The target is a DUF5655 domain-containing protein from Thalassomonas.

Target sequence: METVFNTLAKIMKKHAGELEITDDKPGSLYINTGKLDAKKKAIFFGMVKQAKKKVTYHLMPVYCNPELLANLSPELTKKMQGKSCFNFTAVDDKLFAELDALTQAGLADYQKAGKA

Starting minibinder sequence: MTADEAIEIAENFLDFLIQVAEYYQQFGDKVFKNKNAREKLIAIWEKGYNERMKKLSEIKDEEIKKEIAKYVDAEMVKKYVKEYERIIKELKQ

Backbone model:
């Protein structure tokens, strides 16, 4: 699980590393955008969390704008749990490249909407 | 109770808290303005929270607690418990 976590954390930080990182340690990466919503609450961007049998990759922009998922591969879609989370048990270079592109698109969408 | 069962209980609690926080960020403004939605959501979430807390409270074995700590980040749980409490307070205002 450590290698899966480290790889996914690098992907998220590649795109969102200049945002407000509030946790960055083994098994836990948490990123807010640095902006506030209408209720003055910090806007969550994403998280990578290592569990015992999986690593979870949470990307909040796809919850807020499901159109970002319109061309998602069936294989990556099968990794989703709920509307914002992707579960992985192993490194998959093809799926991680797709997730890399999705993370970039998610950040761009948040920036366009004034959330990041 | 086995260590694996106890880890699953703790992971399910954290997953529940994360889902509450994500739902509230997406839909909180709409829910906050609708009394029926607030009351239903409070009832659902408090039931889910209390049931999971009860299962957690049944874990007494110190060696099992040490195993949980290897896989479930206590600081992350604290953060999301605090967020859960804030959300419930806002919904009840």
């Amino acid at each position: 699980m450590e290698t899966v976590f480290n790889t996914l954390a690098k992907i998220m930080k590649k795109h969102a590393g200049e945002l407000e990182i509030t946790d960055d340690k083994p098994g836990s990466l948490y990123i807010n955008t640095g902006k506030l919503d209408a209720k003055k609450k910090a806007i969550f961007f994403g998280m990578v969390k290592q569990a015992k049998k999986k690593v979870t990759y949470h990307l909040m922009p796809v919850y807020c704008n499901p159109e970002l998922l319109a061309n998602l591969s069936p294989e990556l879609t099968k990794k989703m749990q709920g509307k914002s989370c992707f579960n992985f048990t192993a490194v998959d270079d093809k799926l991680f490249a797709e997730l890399d592109a999705l993370t970039q698109a998610g950040l761009a969408d948040y920036q366009k909407a004034g959330k990041a | 109770m086995t260590a694996d069962e106890a880890i699953e209980i703790a992971e399910n609690f954290l997953d529940f808290l994360i889902q509450v926080a994500e739902y509230y960020q997406q839909f909180g403004d709409k829910v906050f303005k609708n009394k029926n939605a607030r009351e239903k959501l409070i009832a659902i979430w408090e039931k889910g929270y209390n049931e999971r807390m009860k299962k957690l409270s049944e874990i007494k074995d110190e060696e099992i607690k040490k195993e949980i700590a290897k896989y479930v980040d206590a600081e992350m749980v604290k953060k999301y418990v605090k967020e859960y409490e804030r959300i419930i307070k806002e919904l009840k205002q």

All structures and binding effects here are computed, not measured, and may be mistaken.

## Design 1

With the binder mutations I18Y and Y23V, does the binder become less sticky toward the target?

Prediction: Yes, far less sticky. In the parent sequence, binder Ile18 rests against target Met47 and Lys49, while binder Tyr23 grazes target Tyr63. The variant has no reliable bound structure. Tyrosine may be too bulky at position 18, but either mutation could be responsible.

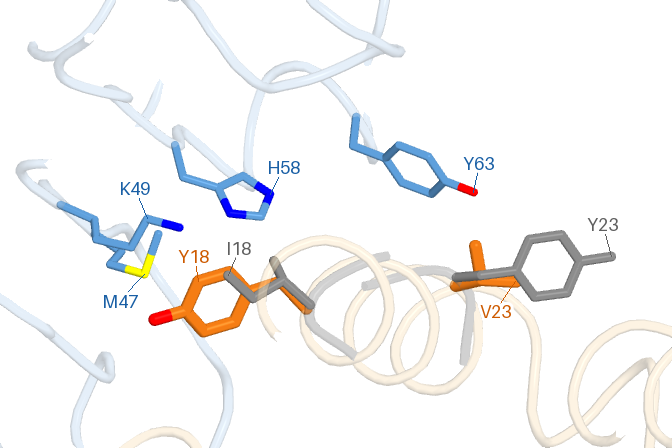
I18Y and Y23V near target Met47, Lys49, His58 and Tyr63, with old side chains gray, new ones orange and target residues blue. These views use one predicted model apiece and draw its polar contacts as dashes; the text goes by what most predictions agree on, which may be fewer bonds.

## Design 2

Y24E with Y80W: keep or toss, binding-wise?

Prediction: Toss; binding worsens greatly. Binder Tyr24 originally skims target Lys39, and binder Tyr80 lies against target Tyr30. Tryptophan's larger ring may fit poorly there, though the new complex is too uncertain to show what changes.

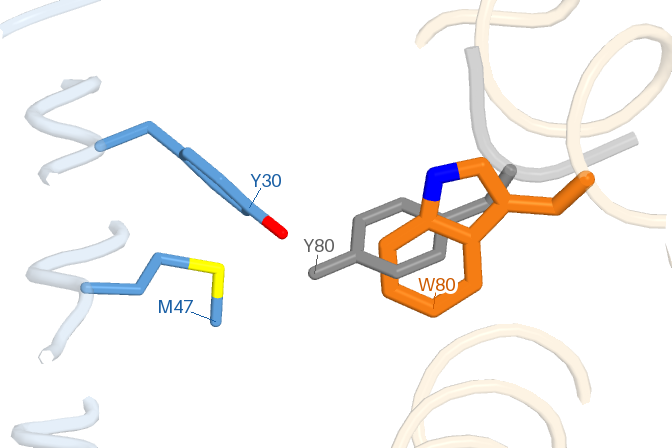
Y80W beside target Tyr30 and Met47.

## Design 3

Evaluate E11M with D73Q: better binder, worse binder, or equivalent?

Prediction: A much worse binder. In the parent sequence, binder Glu11 hydrogen-bonds to the backbone of target Lys52, and binder Asp73 forms a salt bridge with target Lys25 near the like-charged target Asp23. The variant cannot be placed with confidence. Losing these acidic groups may cost more than any relief from repulsion.

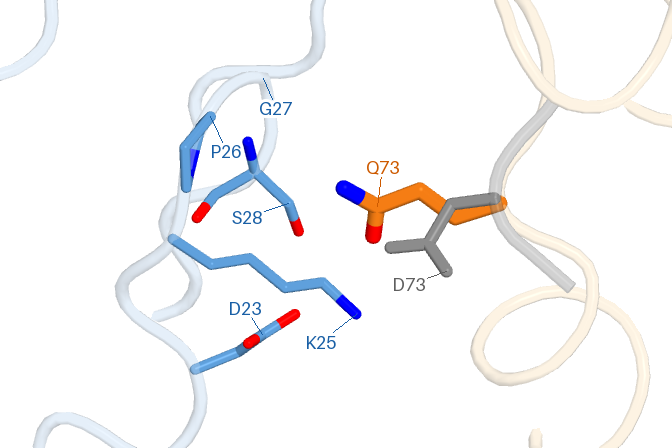
D73Q overlaid on the parent sequence's pose, near target Asp23 and Lys25.

## Design 4

Up, down, or flat: binding after Q26A?

Prediction: Up, by a large margin. Binder Gln26, in helix 1, contacts target Tyr63 and Cys64, whereas alanine reaches only Tyr63. Salt bridges appear elsewhere, from binder Asp15 to target Lys54 and from binder Glu90 to target Lys39. A small, helix-friendly side chain plausibly lets the whole binder settle more comfortably. Q26A enters the parent sequence.

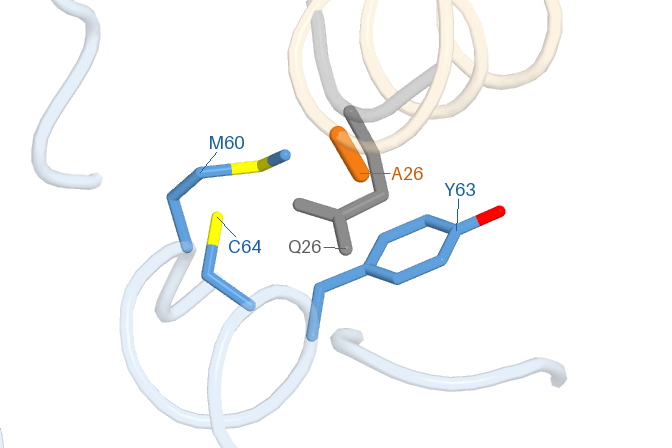
Q26A beside target Met60, Tyr63 and Cys64.

## Design 5

What do E11F and Y23L do to binding?

Prediction: They weaken it sharply. Phenylalanine cannot reproduce the hydrogen bond from binder Glu11 to the backbone of target Lys52, and leucine replaces a ring that brushes target Tyr63. Either loss could matter, but no dependable complex emerges to distinguish them.

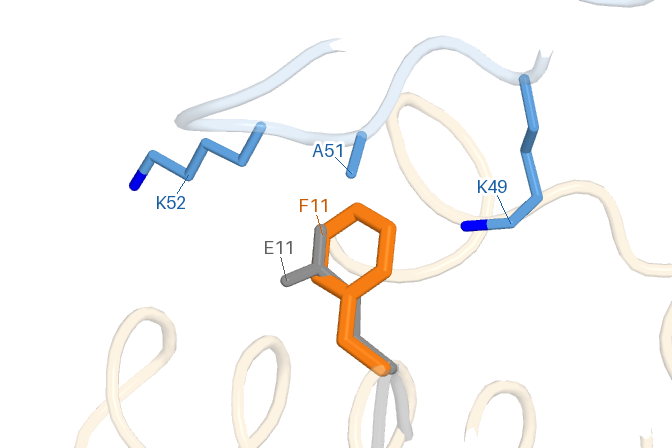
E11F overlaid on the parent sequence's pose, near target Lys49, Ala51 and Lys52.

## Design 6

Can you say what A26W and F32W do to the interaction with the target?

Prediction: They loosen it. Binder Trp26 keeps alanine's contact with target Tyr63 and extends to Cys64, as glutamine does. Binder position 32 loses its faint touch on target Lys39, and binder Glu90 loses its salt bridge to that lysine. This fits a preference for a small residue at 26, although F32W may contribute.

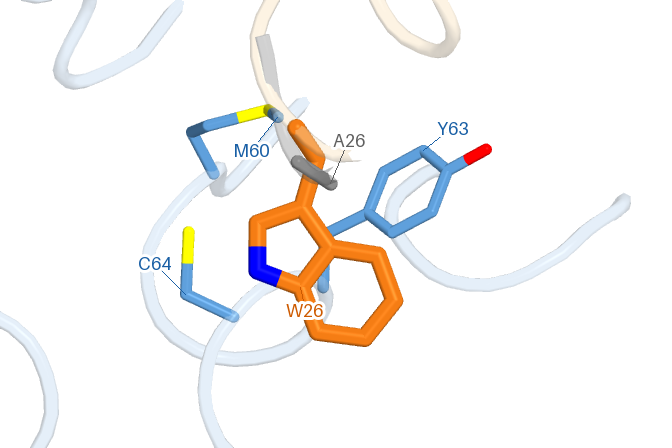
A26W beside target Met60, Tyr63 and Cys64.

## Design 7

With Q25L and K79Y, does the binder become less sticky toward the target?

Prediction: Yes, much less sticky. Before mutation, binder Gln25 hydrogen-bonds to the backbone of target Ala42 and Phe44 and leans on Phe44 and Met60. Binder Lys79 lies along target Tyr30 and hydrogen-bonds to it. The variant's placement is uncertain, but leucine has no polar group to satisfy that backbone, a possible cause of the drop.

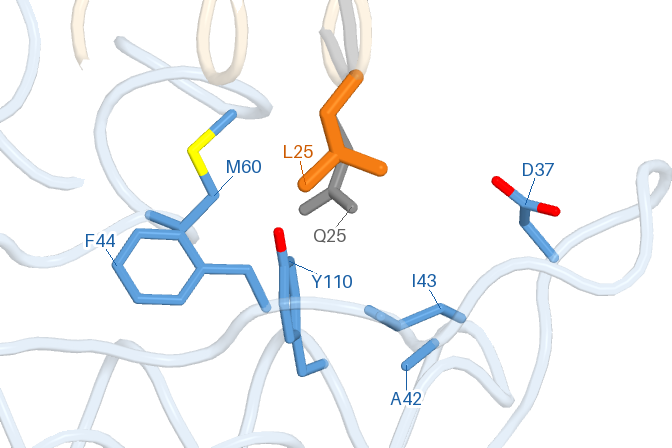
Q25L overlaid on the parent sequence's pose, near target Ala42, Phe44 and Met60.

## Design 8

D15T with R86D: keep or toss, binding-wise?

Prediction: Toss; binding worsens substantially. Binder Asp15 pairs with target Lys49 and Lys54, whereas neutral threonine only grazes target Gln81. Binder Ile18 also loses contact with target Lys49, though binder Tyr23 gains packing against target Tyr63. R86D removes a positive charge near target Lys41 without forming a lasting contact. The lost salt bridges are the likelier cause.

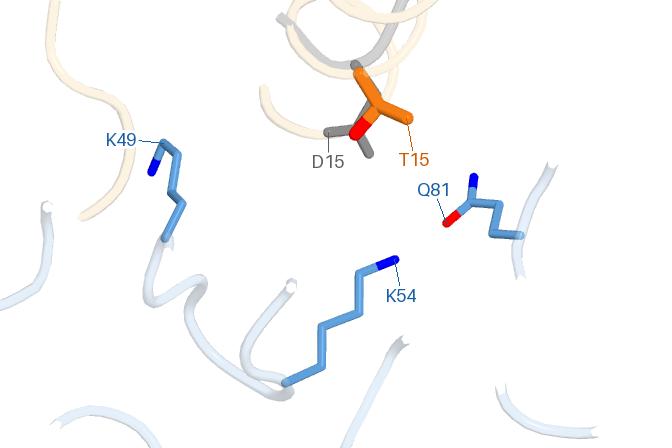
D15T near target Lys49, Lys54 and Gln81.

## Design 9

Evaluate E22D with Y80R: better binder, worse binder, or equivalent?

Prediction: A far worse binder. Binder Asp22 retains glutamate's hydrogen bonds to target His58 and Ser84 and its packing against Met60 and Tyr63, but no longer reaches Phe44. Binder Arg80, like the tyrosine, only skims target Tyr30 and Met47. Target Lys39 switches its salt bridge from binder Glu90 to Asp29. The shorter acid may strain the fit, or arginine may sit poorly on this lysine-rich surface.

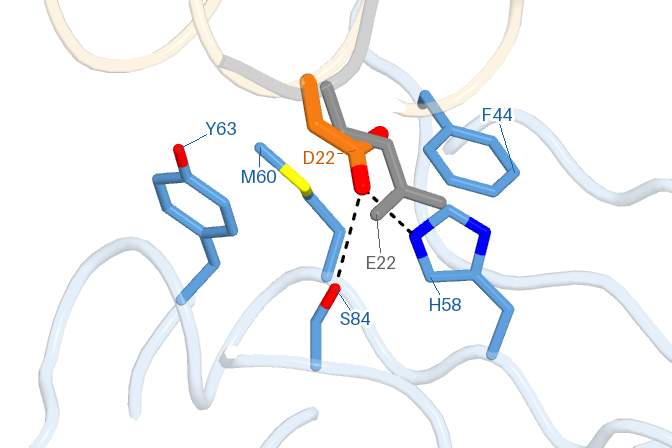
E22D among target Phe44, His58, Met60, Tyr63 and Ser84.

## Design 10

Up, down, or flat: binding after L14E and A21F?

Prediction: Up. Binder Ala21 has no stable contact, but phenylalanine there meets target Phe44. Binder Glu14 lies against target Lys49 as leucine does, without a salt bridge. Elsewhere, binder Glu11 gains contact with target Ala51, while binder Asp15 and Gln25 lose target Lys54 and Met60, respectively. Aromatic packing, complementary charge or both could explain the gain. Both mutations join the parent sequence.

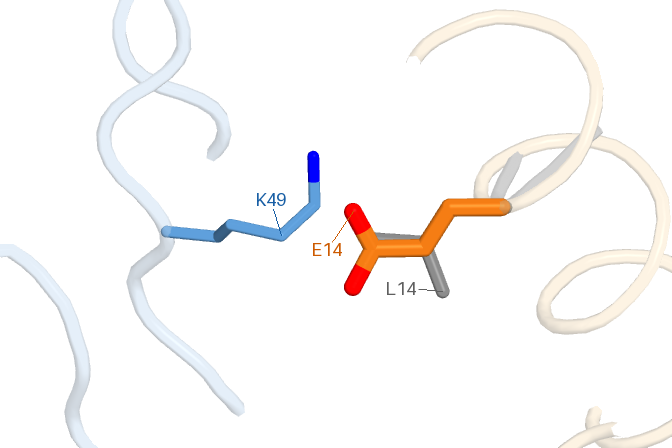
L14E beside target Lys49.

## Design 11

What do F32L and R86E do to binding?

Prediction: They strengthen it. Binder Arg86 sits against target Lys41, positive beside positive, whereas glutamate makes no persistent contact. Binder Leu32 brushes target Lys39 just as phenylalanine does, and binder Tyr80 settles against target Tyr30. Relief of repulsion is a reasonable explanation, though F32L may share the credit. The parent sequence takes on both mutations.

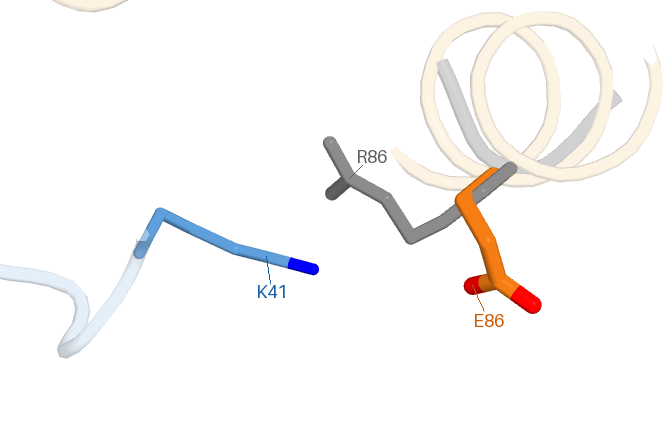
R86E near target Lys41.

## Design 12

Can you say what D29Y and Y71E do to the interaction with the target?

Prediction: They loosen it severely. In the parent sequence, binder Asp29 lightly touches target Lys39, and binder Tyr71, in helix 3, lies against target Lys52. The variant finds no trustworthy bound arrangement. An aromatic ring can support a lysine's hydrocarbon stem, which glutamate may do less well despite its opposite charge. D29Y also removes an acid near a target lysine.

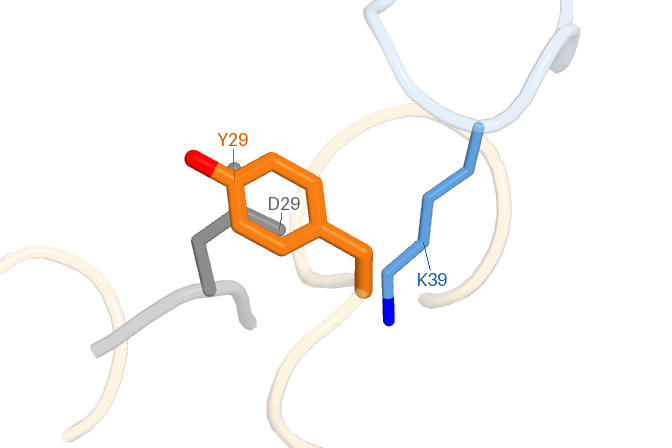
D29Y overlaid on the parent sequence's pose, near target Lys39.

## Design 13

With the D4Q variant, does the binder become less sticky toward the target?

Prediction: No, about equally sticky. The salt bridge from binder Asp4 to target Lys52 gives way to a hydrogen bond and packing with the same lysine, and binder Met76 gains contact with target Tyr30. These appear to compensate for the lost charge. The parent sequence keeps Asp4.

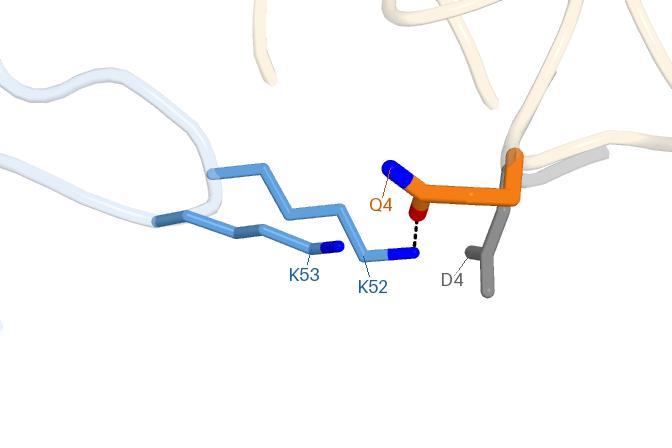
D4Q near target Lys52 and Lys53.

## Design 14

E14K with E90R: keep or toss, binding-wise?

Prediction: Toss; binding worsens dramatically. Binder Glu14 adjoins target Lys49, and binder Glu90 forms a salt bridge with target Lys39. Reversing their charges would put positive groups beside those lysines. Repulsion is therefore a likely cause, although the variant's own contacts cannot be reliably modelled.

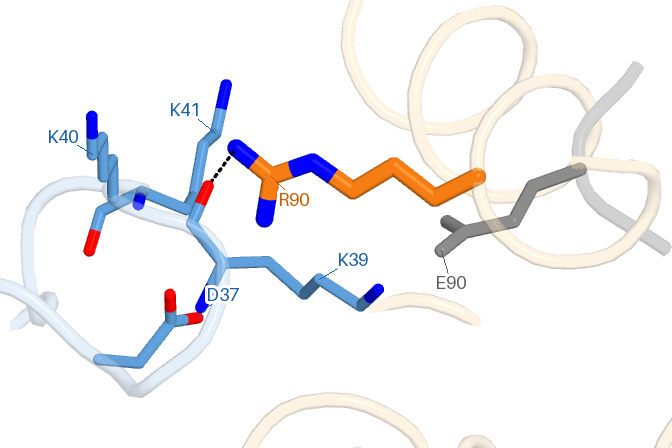
E90R near target Asp37, Lys39, Lys40 and Lys41.

## Design 15

Evaluate E11F with D29E: better binder, worse binder, or equivalent?

Prediction: A worse binder. Binder Phe11 keeps glutamate's contact with target Ala51 but lacks its hydrogen bond to the Lys52 backbone. Binder position 29 shifts its light touch from target Lys39 to Ala38. Binder Ile7 slips off target Lys52, while binder Glu14 gains a salt bridge to target Lys49. A poorer hold on the target's Lys52 loop may outweigh that gain.

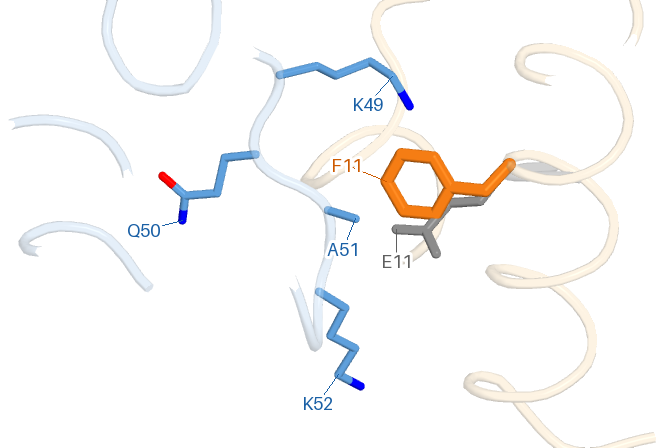
E11F near target Lys49, Gln50, Ala51 and Lys52.

## Design 16

Up, down, or flat: binding after Y23E and Y71V?

Prediction: Down. Binder Glu23 meets target Tyr63 more fully than tyrosine does, and binder Val71 keeps the contact with target Lys52. Binder Asp15 gains a salt bridge to target Lys54, and binder Tyr24 a hydrogen bond to target Lys39. However, binder Phe27 and Tyr80 come away from target Tyr63 and Tyr30, respectively. Lost aromatic packing may matter, but these mixed changes leave the cause unclear.

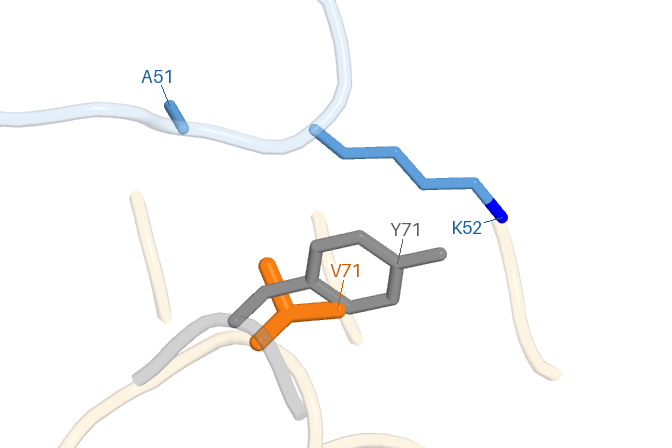
Y71V beside target Ala51 and Lys52.

## What the predictions favor

Design 11 is the best overall, carrying L14E, A21F, Q26A, F32L and R86E, and is predicted to bind far better than the starting sequence.

Final sequence: MTADEAIEIAENFEDFLIQVFEYYQAFGDKVLKNKNAREKLIAIWEKGYNERMKKLSEIKDEEIKKEIAKYVDAEMVKKYVKEYEEIIKELKQ

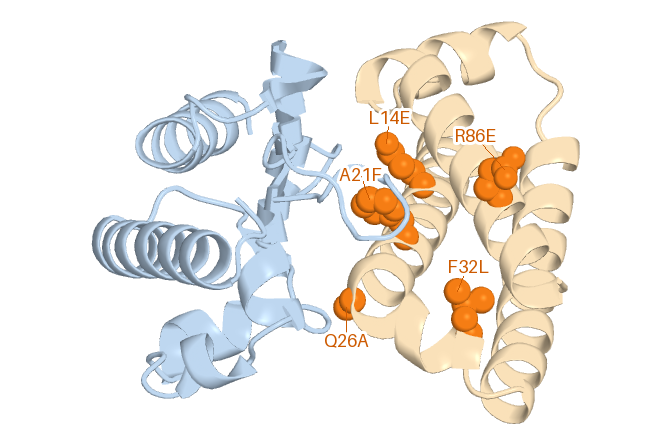
The whole final complex, with the target pale blue, the binder pale orange and side chains that differ from the start as orange spheres.

Binder helix 1 carries most of the modelled interface. The predictions favor a small residue at binder position 26, facing target Tyr63, the only improvement traced to a single mutation. Nearby, the favored binder has hydrophobic Ile18 against target Met47, with aromatic Phe21 and Phe27 against target Phe44 and Tyr63. Binder Glu22 hydrogen-bonds to target His58 and Ser84, while binder Glu11 and Gln25 supply polar partners for the target's backbone.

Around the target's lysines, the predictions favor acids at binder positions 14, 15, 86 and 90, while position 4 accepts either aspartate or glutamine. Binder Tyr71 and Tyr80 add packing against target Lys52 and Tyr30. The paired mutations suggest avoiding positive charges near those lysines, bulk at binder positions 18 and 26, a shortened acid at 22, and hydrophobic replacements at 11 and 25.